The target was a methyltransferase FkbM domain-containing protein from Cyanophyceae. Its site combined an exposed strand edge with a neighbouring helical surface, largely hydrophobic and bordered by charged residues.

Target sequence: MRFPQGAELEVLKGGAAVLSRGVLAIETEVEFSPIYLNQPLFADIDVYLREHDFTLFDLRNSYRVRARSPIASTRQGQLLWGEAFYFQDPIAENNNCQIQEPERIFKLACIADILGFPDYALELLEYLTVNYGTNPEYNFADTIIESLSNFPELVKMGLDSLAVVANIRSFLKN

Starting minibinder, 65 residues: MKKILDSYNVSDLFPSNFEERLRSYFPSGPNVLLFVDGPDSIEIVVFSKDDEEPQIYTIPIRKKR

Predicted structure:
Amino acid sequence: MRFPQGAELEVLKGGAAVLSRGVLAIETEVEFSPIYLNQPLFADIDVYLREHDFTLFDLRNSYRVRARSPIASTRQGQLLWGEAFYFQDPIAENNNCQIQEPERIFKLACIADILGFPDYALELLEYLTVNYGTNPEYNFADTIIESLSNFPELVKMGLDSLAVVANIRSFLKN
Amino acid sequence: MKKILDSYNVSDLFPSNFEERLRSYFPSGPNVLLFVDGPDSIEIVVFSKDDEEPQIYTIPIRKKR
Repeated sequence: MRFPQGAELEVLKGGAAVLSRGVLAIETEVEFSPIYLNQPLFADIDVYLREHDFTLFDLRNSYRVRARSPIASTRQGQLLWGEAFYFQDPIAENNNCQIQEPERIFKLACIADILGFPDYALELLEYLTVNYGTNPEYNFADTIIESLSNFPELVKMGLDSLAVVANIRSFLKN
Repeated sequence: MKKILDSYNVSDLFPSNFEERLRSYFPSGPNVLLFVDGPDSIEIVVFSKDDEEPQIYTIPIRKKR
């Protein structure tokens, strides 16, 4: 069946419900103003995804200028649609998320890194290192240090001043 | 900027700026992307108004040795 414009909620309900145990993250277009009658908007999608243990991490908005305005050229205009980014958050204290296996948490970290959420990726890697790092496959201590070294402000402060470094110190090889 | 986990992802299609390159495959924009747990991989299921069926892309994951 052809995927119609603005049917994102129906796709999530039909496809994601079947795939919900395996879906780690979702990127979806959302609308803030209806193009057609009864079109699901961001609020409808957000309620549905939160009910399925997905957390909104970012909303990258798109605007339409109010072209009839005498000052249209000075403004972005009306928020019209955007791209919403959702992740499972398995390390949150109150999370009922089914992603408890370290392999799935690692894949979530990869997705976060791919989508441009390196802060979340590092948080997940620290969790894996601290809780599973006696298994070398889940010891990311060296990877975390290397990544932190790419942030000039952190290097100027001294990496050893960071709580994450203290938490993973016993997992560093040399 | 270099990705934290470049050495663990082996997708040659998206060595850097993956999110930007993925969006460029769909000029009218993808409507929904699902990032799914796969065997030694991440599967990206893409629903787009330009396609009648979802497209599936696989990013192999390389384990740390």

All structures and binding effects here came from model predictions, so experiments might tell a different story.

At the start, the binder's first strand paired with the target's backbone from G22 to E29, while its N-terminal loop lay across the helices around target F106, D113 and L122. Each design was made from the best one so far, the incumbent, and compared with it.

The first design, F14M, was predicted to leave binding about the same. Neither phenylalanine nor methionine kept a steady hold on the target from this loop position, so there was little to lose or gain. The starting sequence remained the incumbent.

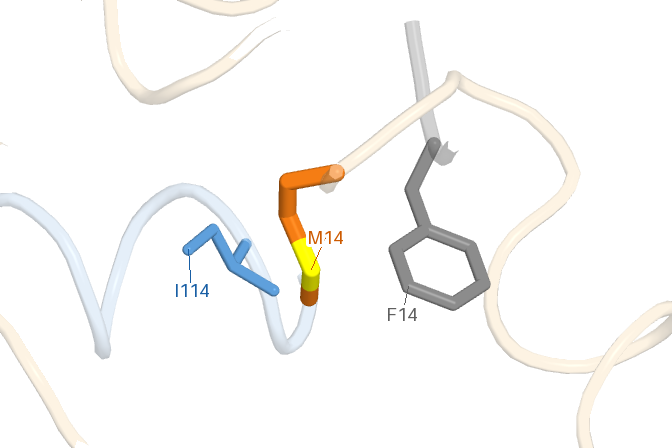
F14M beside target I114, with the old side chain gray, the new one orange and the target blue. These views use one predicted model apiece and draw its polar contacts as dashes; a bond that most other predictions lack is treated as absent in the text.

L5K was predicted to bind more tightly and became the incumbent. The leucine had rested against target F106, A109, C110 and L125, whereas the lysine had no lasting partner. Binder K2 and K3 also let go, but binder Y8 settled against target C110 and D113, hydrogen bonding to the latter. Losing hydrophobic contacts normally costs something, so the benefit probably came from the loop rearranging once a charge no longer suited that patch.

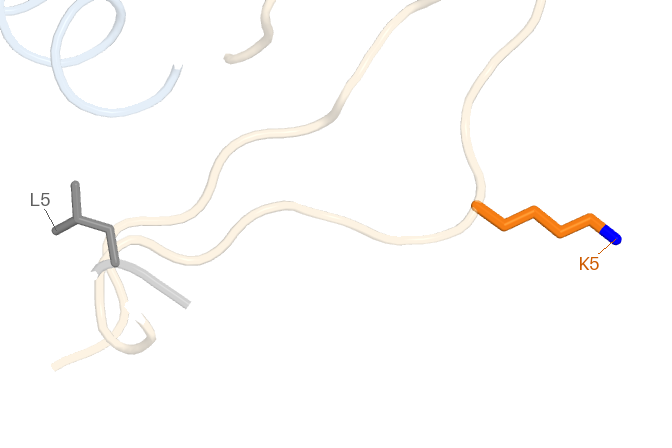
L5K, with the old binder laid onto the new pose and no target residue near enough to draw.

E52P made no real difference to predicted binding and was not kept. The loop glutamate had shared a backbone hydrogen bond with target M1, which proline, lacking an amide hydrogen, only grazed. A new salt bridge from binder K49 to target E29 may have offset the loss.

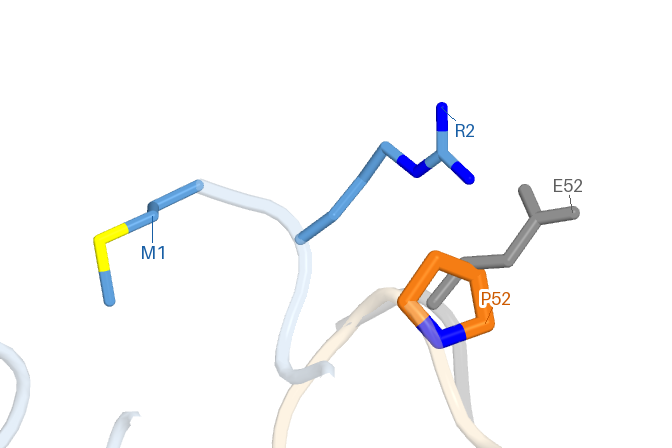
E52P near target M1 and R2.

With Y8F + P30T, predicted binding again held level and the incumbent stayed. Phenylalanine kept the tyrosine's contacts with target C110, D113 and I114 but gave up its hydrogen bond to D113, suggesting that the ring mattered more than the hydroxyl. At loop position 30, proline and threonine both just brushed target E29.

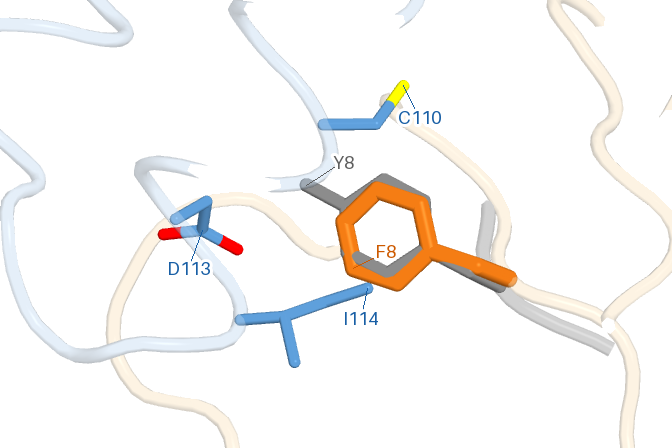
Y8F with target C110, D113 and I114.

V32L + F35Y + I42D was predicted to bind about as well as the incumbent and was set aside. In the first strand, L32 kept the valine's contacts with target V11 and T28 but not E8. Y35 preserved the backbone pairing and the fit against target A25, I111 and L115, adding a hydrogen bond to E27. In the second strand, D42 lost the isoleucine's hold on target K107 and I111, although its neighbours picked up K107. Gains and losses may have cancelled.

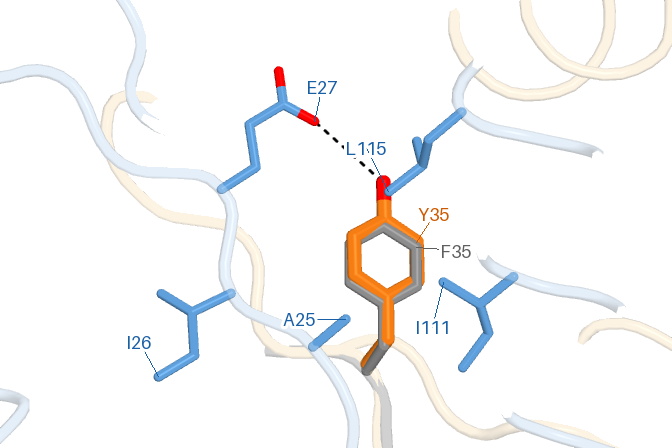
F35Y among target A25, I26, E27, I111 and L115.

Y8R was predicted to impair binding and was dropped. Where tyrosine had lain against target C110, D113 and I114, arginine found no stable contact. The pose shifted, and binder V10 came away from target F106 and F140. A flexible, charged side chain apparently could not replace the ring in holding this loop down, even with the acidic D113 available.

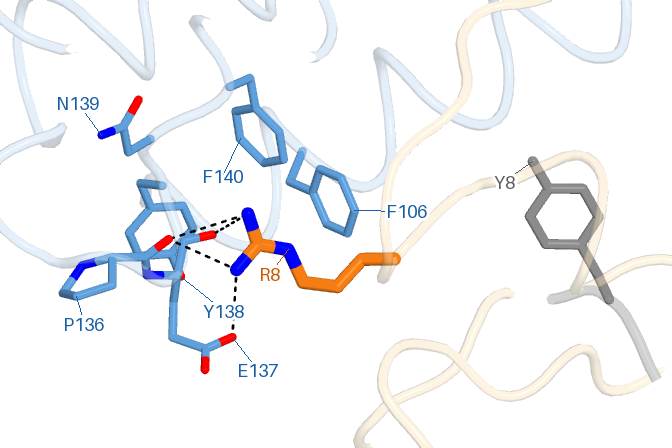
Y8R, with the old binder laid onto the new pose, alongside target F106 and P136 through F140.

The L33D design was predicted to bind more weakly, leaving the incumbent in place. This strand position kept its backbone hydrogen bond with target E27, but a leucine resting against that glutamate became a carboxylate next to it. Repulsion between the acids, together with the lost packing, was the likely cost.

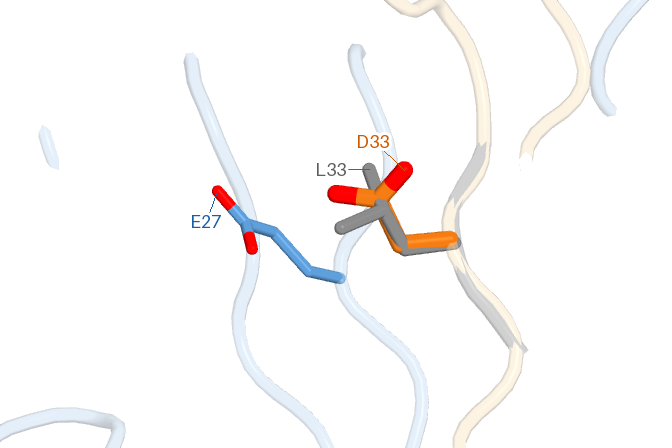
L33D next to target E27.

N31K + I61L was predicted to improve binding, and both swaps were carried forward. At the start of the first strand, lysine traded the asparagine's hydrogen bonds to target F3 and E8 for one to Q5 and a salt bridge with E29, keeping the backbone pairing. In the C-terminal loop, L61 touched target F106 and C110 as isoleucine had, and also reached K107. Either the charge pairing or the altered hydrophobic fit could have helped, since neither swap was tried alone.

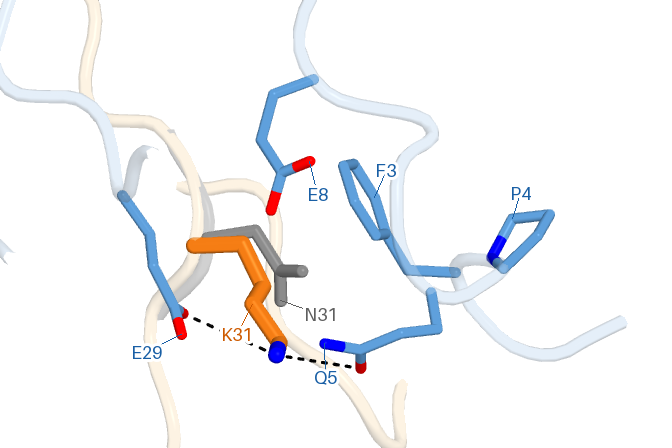
N31K with target F3, P4, Q5, E8 and E29.

R62K left predicted binding essentially unchanged and was not adopted. Both side chains only skimmed target F106 from the C-terminal loop, and the positive charge was conserved.

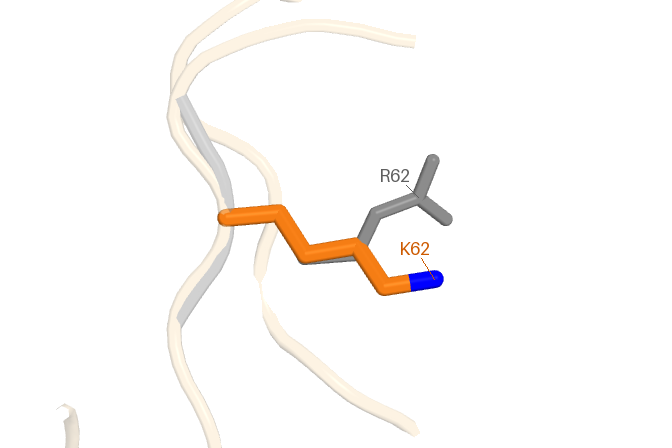
R62K, with no target residue close enough to be drawn.

K31H + L34I + D37Y, all in the first strand, was predicted to bind far more weakly and was discarded. Histidine lost the salt bridge to target E29 while gaining hydrogen bonds to F3 and E8, and position 34 moved its contact from target I26 to V23. Binder D37 had formed salt bridges with target R104 and K107; tyrosine lay against both but could not balance their charge. That loss was a plausible cause, though the swaps were not separated.

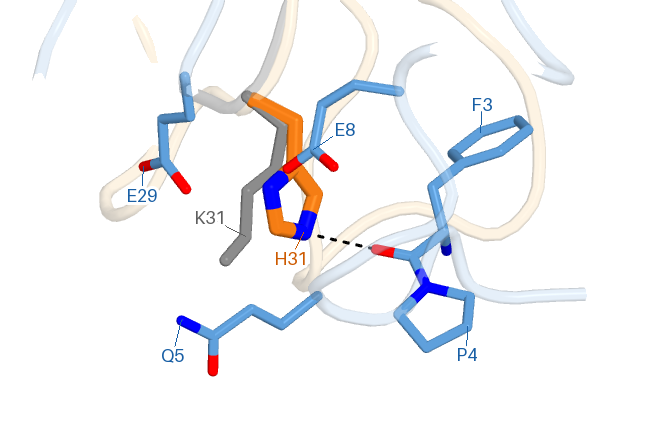
K31H with target F3, P4, Q5, E8 and E29.

P15K + D51K + T58S was predicted to bind more tightly and took over as the incumbent. In the N-terminal loop, P15 had scarcely reached target N150, whereas K15 formed a salt bridge with E146. Position 51 stayed on the fringe of the target's N-terminus, and position 58, in the third strand, had no steady contact before or after. The new charge pair was the most visible explanation, but the gain belonged to the three swaps together.

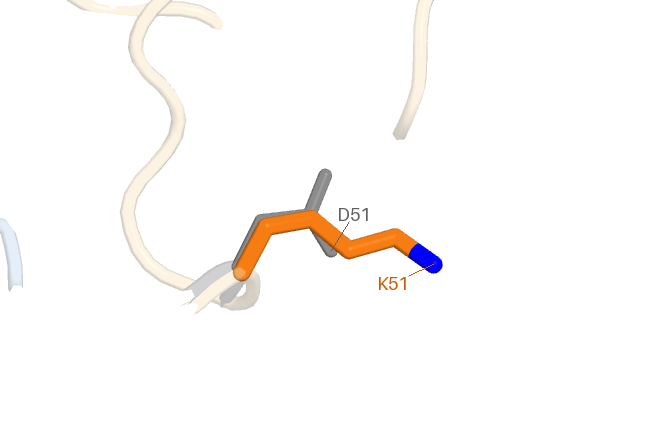
D51K, with no target residue within drawing distance.

For F14H + K31H + K49S, the prediction was no appreciable change, so the incumbent stood. By now binder F14 sat against target P118, L122, S147 and F151. Histidine kept P118, F151 and the backbone hydrogen bond to D113. H31 replaced the salt bridge to target E29 with hydrogen bonds to E29, E8 and F3, while loop position 49 remained marginal. Tolerance of K31H here pointed toward D37Y or L34I as the source of the earlier large drop.

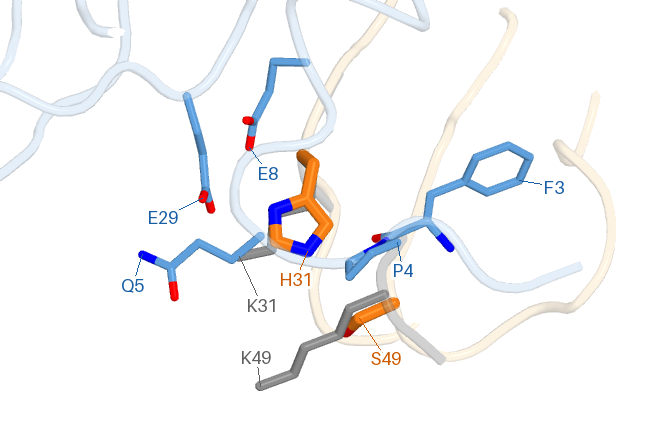
K31H + K49S with target F3, P4, Q5, E8 and E29.

Y8L + S11N + K31H was predicted to impair binding and went no further. Leucine still touched target C110 and I114 but lost the tyrosine's packing and hydrogen bond with D113. N11 gave up a glancing contact with target T143, and H31 again lacked the E29 salt bridge. Binder V10 and L13 also separated from target L125. Since designs containing Y8F or K31H had held level, loss of the aromatic ring was the leading suspect, though it was not isolated.

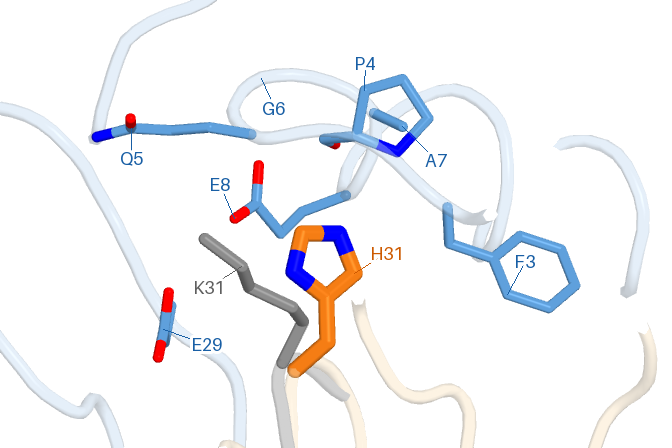
K31H beside target F3 through E8, and E29.

K51N had no clear effect on predicted binding, and the lysine stayed. It had made only faint contact with target M1 and F3, and asparagine made none that persisted. A positive charge in this loop thus seemed dispensable, which fitted the idea that K15 had contributed more to the earlier gain.

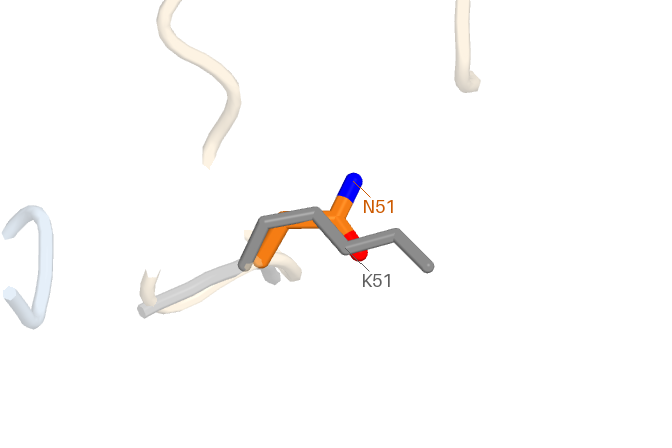
K51N, with no target residue near enough to show.

S11V + R65H was predicted to bind much like the incumbent and was passed over. Valine, like serine, hardly met target T143. At the binder's C-terminus, histidine lost the arginine's salt bridge with target E146. An exposed pair at a chain end may be worth little, particularly when binder K15 already engaged the same glutamate.

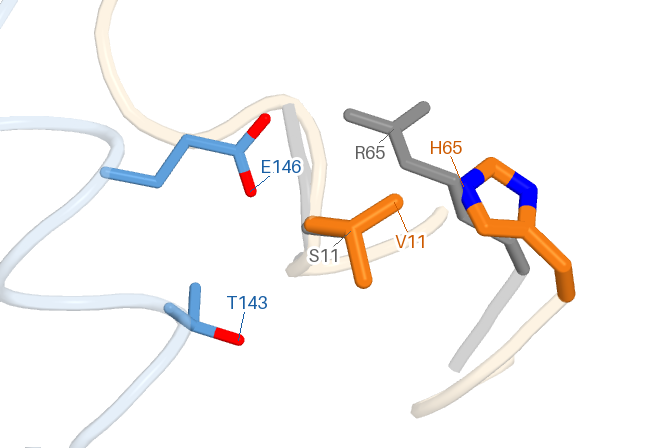
S11V + R65H with target T143 and E146.

Weaker binding was predicted for L22K + R62K, so neither swap was kept. In the binder's helix, L22 had lightly touched target I114, and lysine instead formed a salt bridge with E83. Meanwhile binder E19 lost its contacts with target I114 and L115, and position 62 still only grazed F106. As R62K alone had been neutral on an earlier incumbent, L22K was the likelier cause, perhaps because its charge disturbed how the helix sat on this hydrophobic surface.

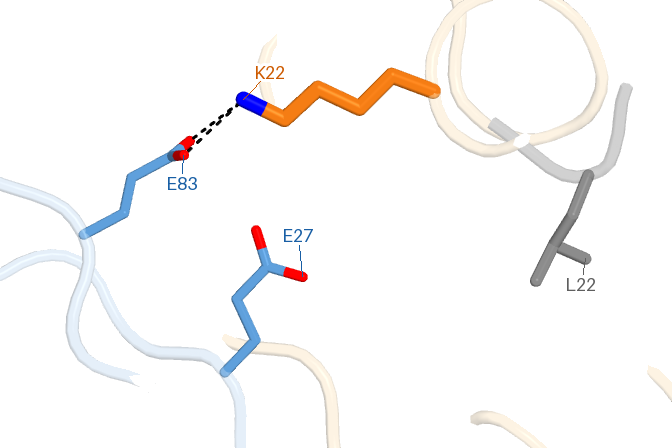
L22K, with the old binder laid onto the new pose, near target E27 and E83.

F14M, repeated on the current incumbent, was predicted to leave binding unchanged and was not retained. Unlike in the first design, the position was now part of the interface. Methionine reproduced the phenylalanine's contacts with target P118, L122, S147 and F151 and kept the backbone hydrogen bond to D113, so a flexible hydrophobic side chain appeared to serve as well as a ring.

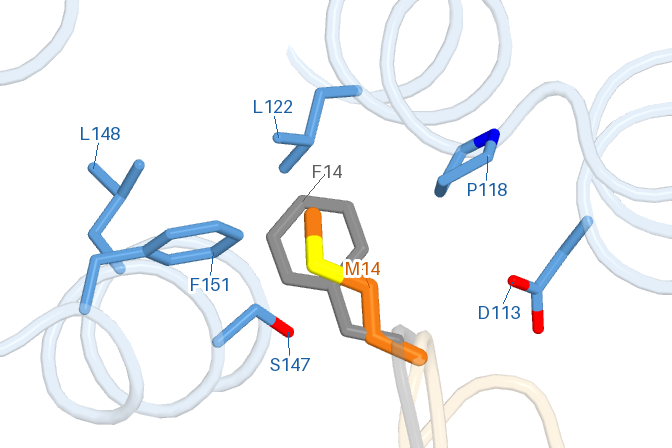
F14M among target D113, P118, L122, S147, L148 and F151.

The best design overall carried L5K + P15K + N31K + D51K + T58S + I61L. It was predicted to bind far more tightly than the start, with a confidently modelled interface.

Final sequence: MKKIKDSYNVSDLFKSNFEERLRSYFPSGPKVLLFVDGPDSIEIVVFSKDKEEPQIYSIPLRKKR

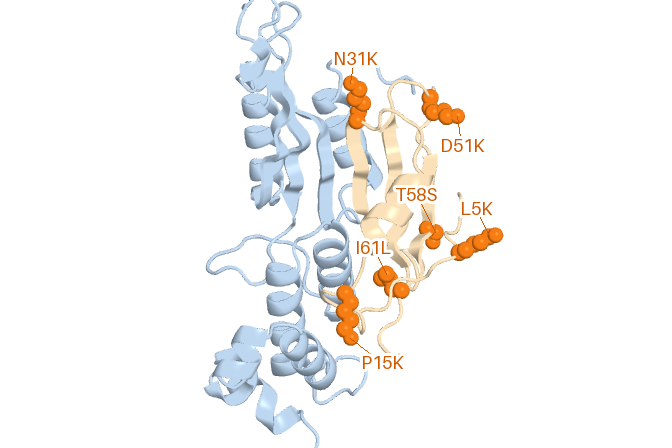
The whole final complex, with the target pale blue, the binder pale orange and side chains that differ from the start as orange spheres.

The predictions favored a binder whose residues 31 to 37 paired with the target's strand edge, with side chains matched to the surface alongside. That meant leucine at 33 against target E27, leucine at 34 against I26, an aromatic ring at 35 over A25, I111 and L115, and probably an acid at 37 facing R104 and K107. At 31, lysine paired with target E29, although a hydrogen-bonding histidine was tolerated in one combination.

On the helical surface, they favored an aromatic residue at binder position 8 against target C110, D113 and I114, with hydrophobic V10, L13, F14 and L61 covering the surrounding patch. Position 14 accepted methionine and, in combination, histidine. Lysine was preferred to leucine at 5, apparently through its effect on the loop, and lysine at 15 complemented target E146. Binder positions 51, 52, 62 and 65 were indifferent to the swaps that left the prediction level, and appeared to carry little of the interface.

The predictions argued against an acid at 33 and arginine at 8 and, less directly, against leucine at 8, lysine at 22 and disturbing 34 and 37 together. A new salt bridge was no guarantee of a predicted gain when packing elsewhere was lost with it.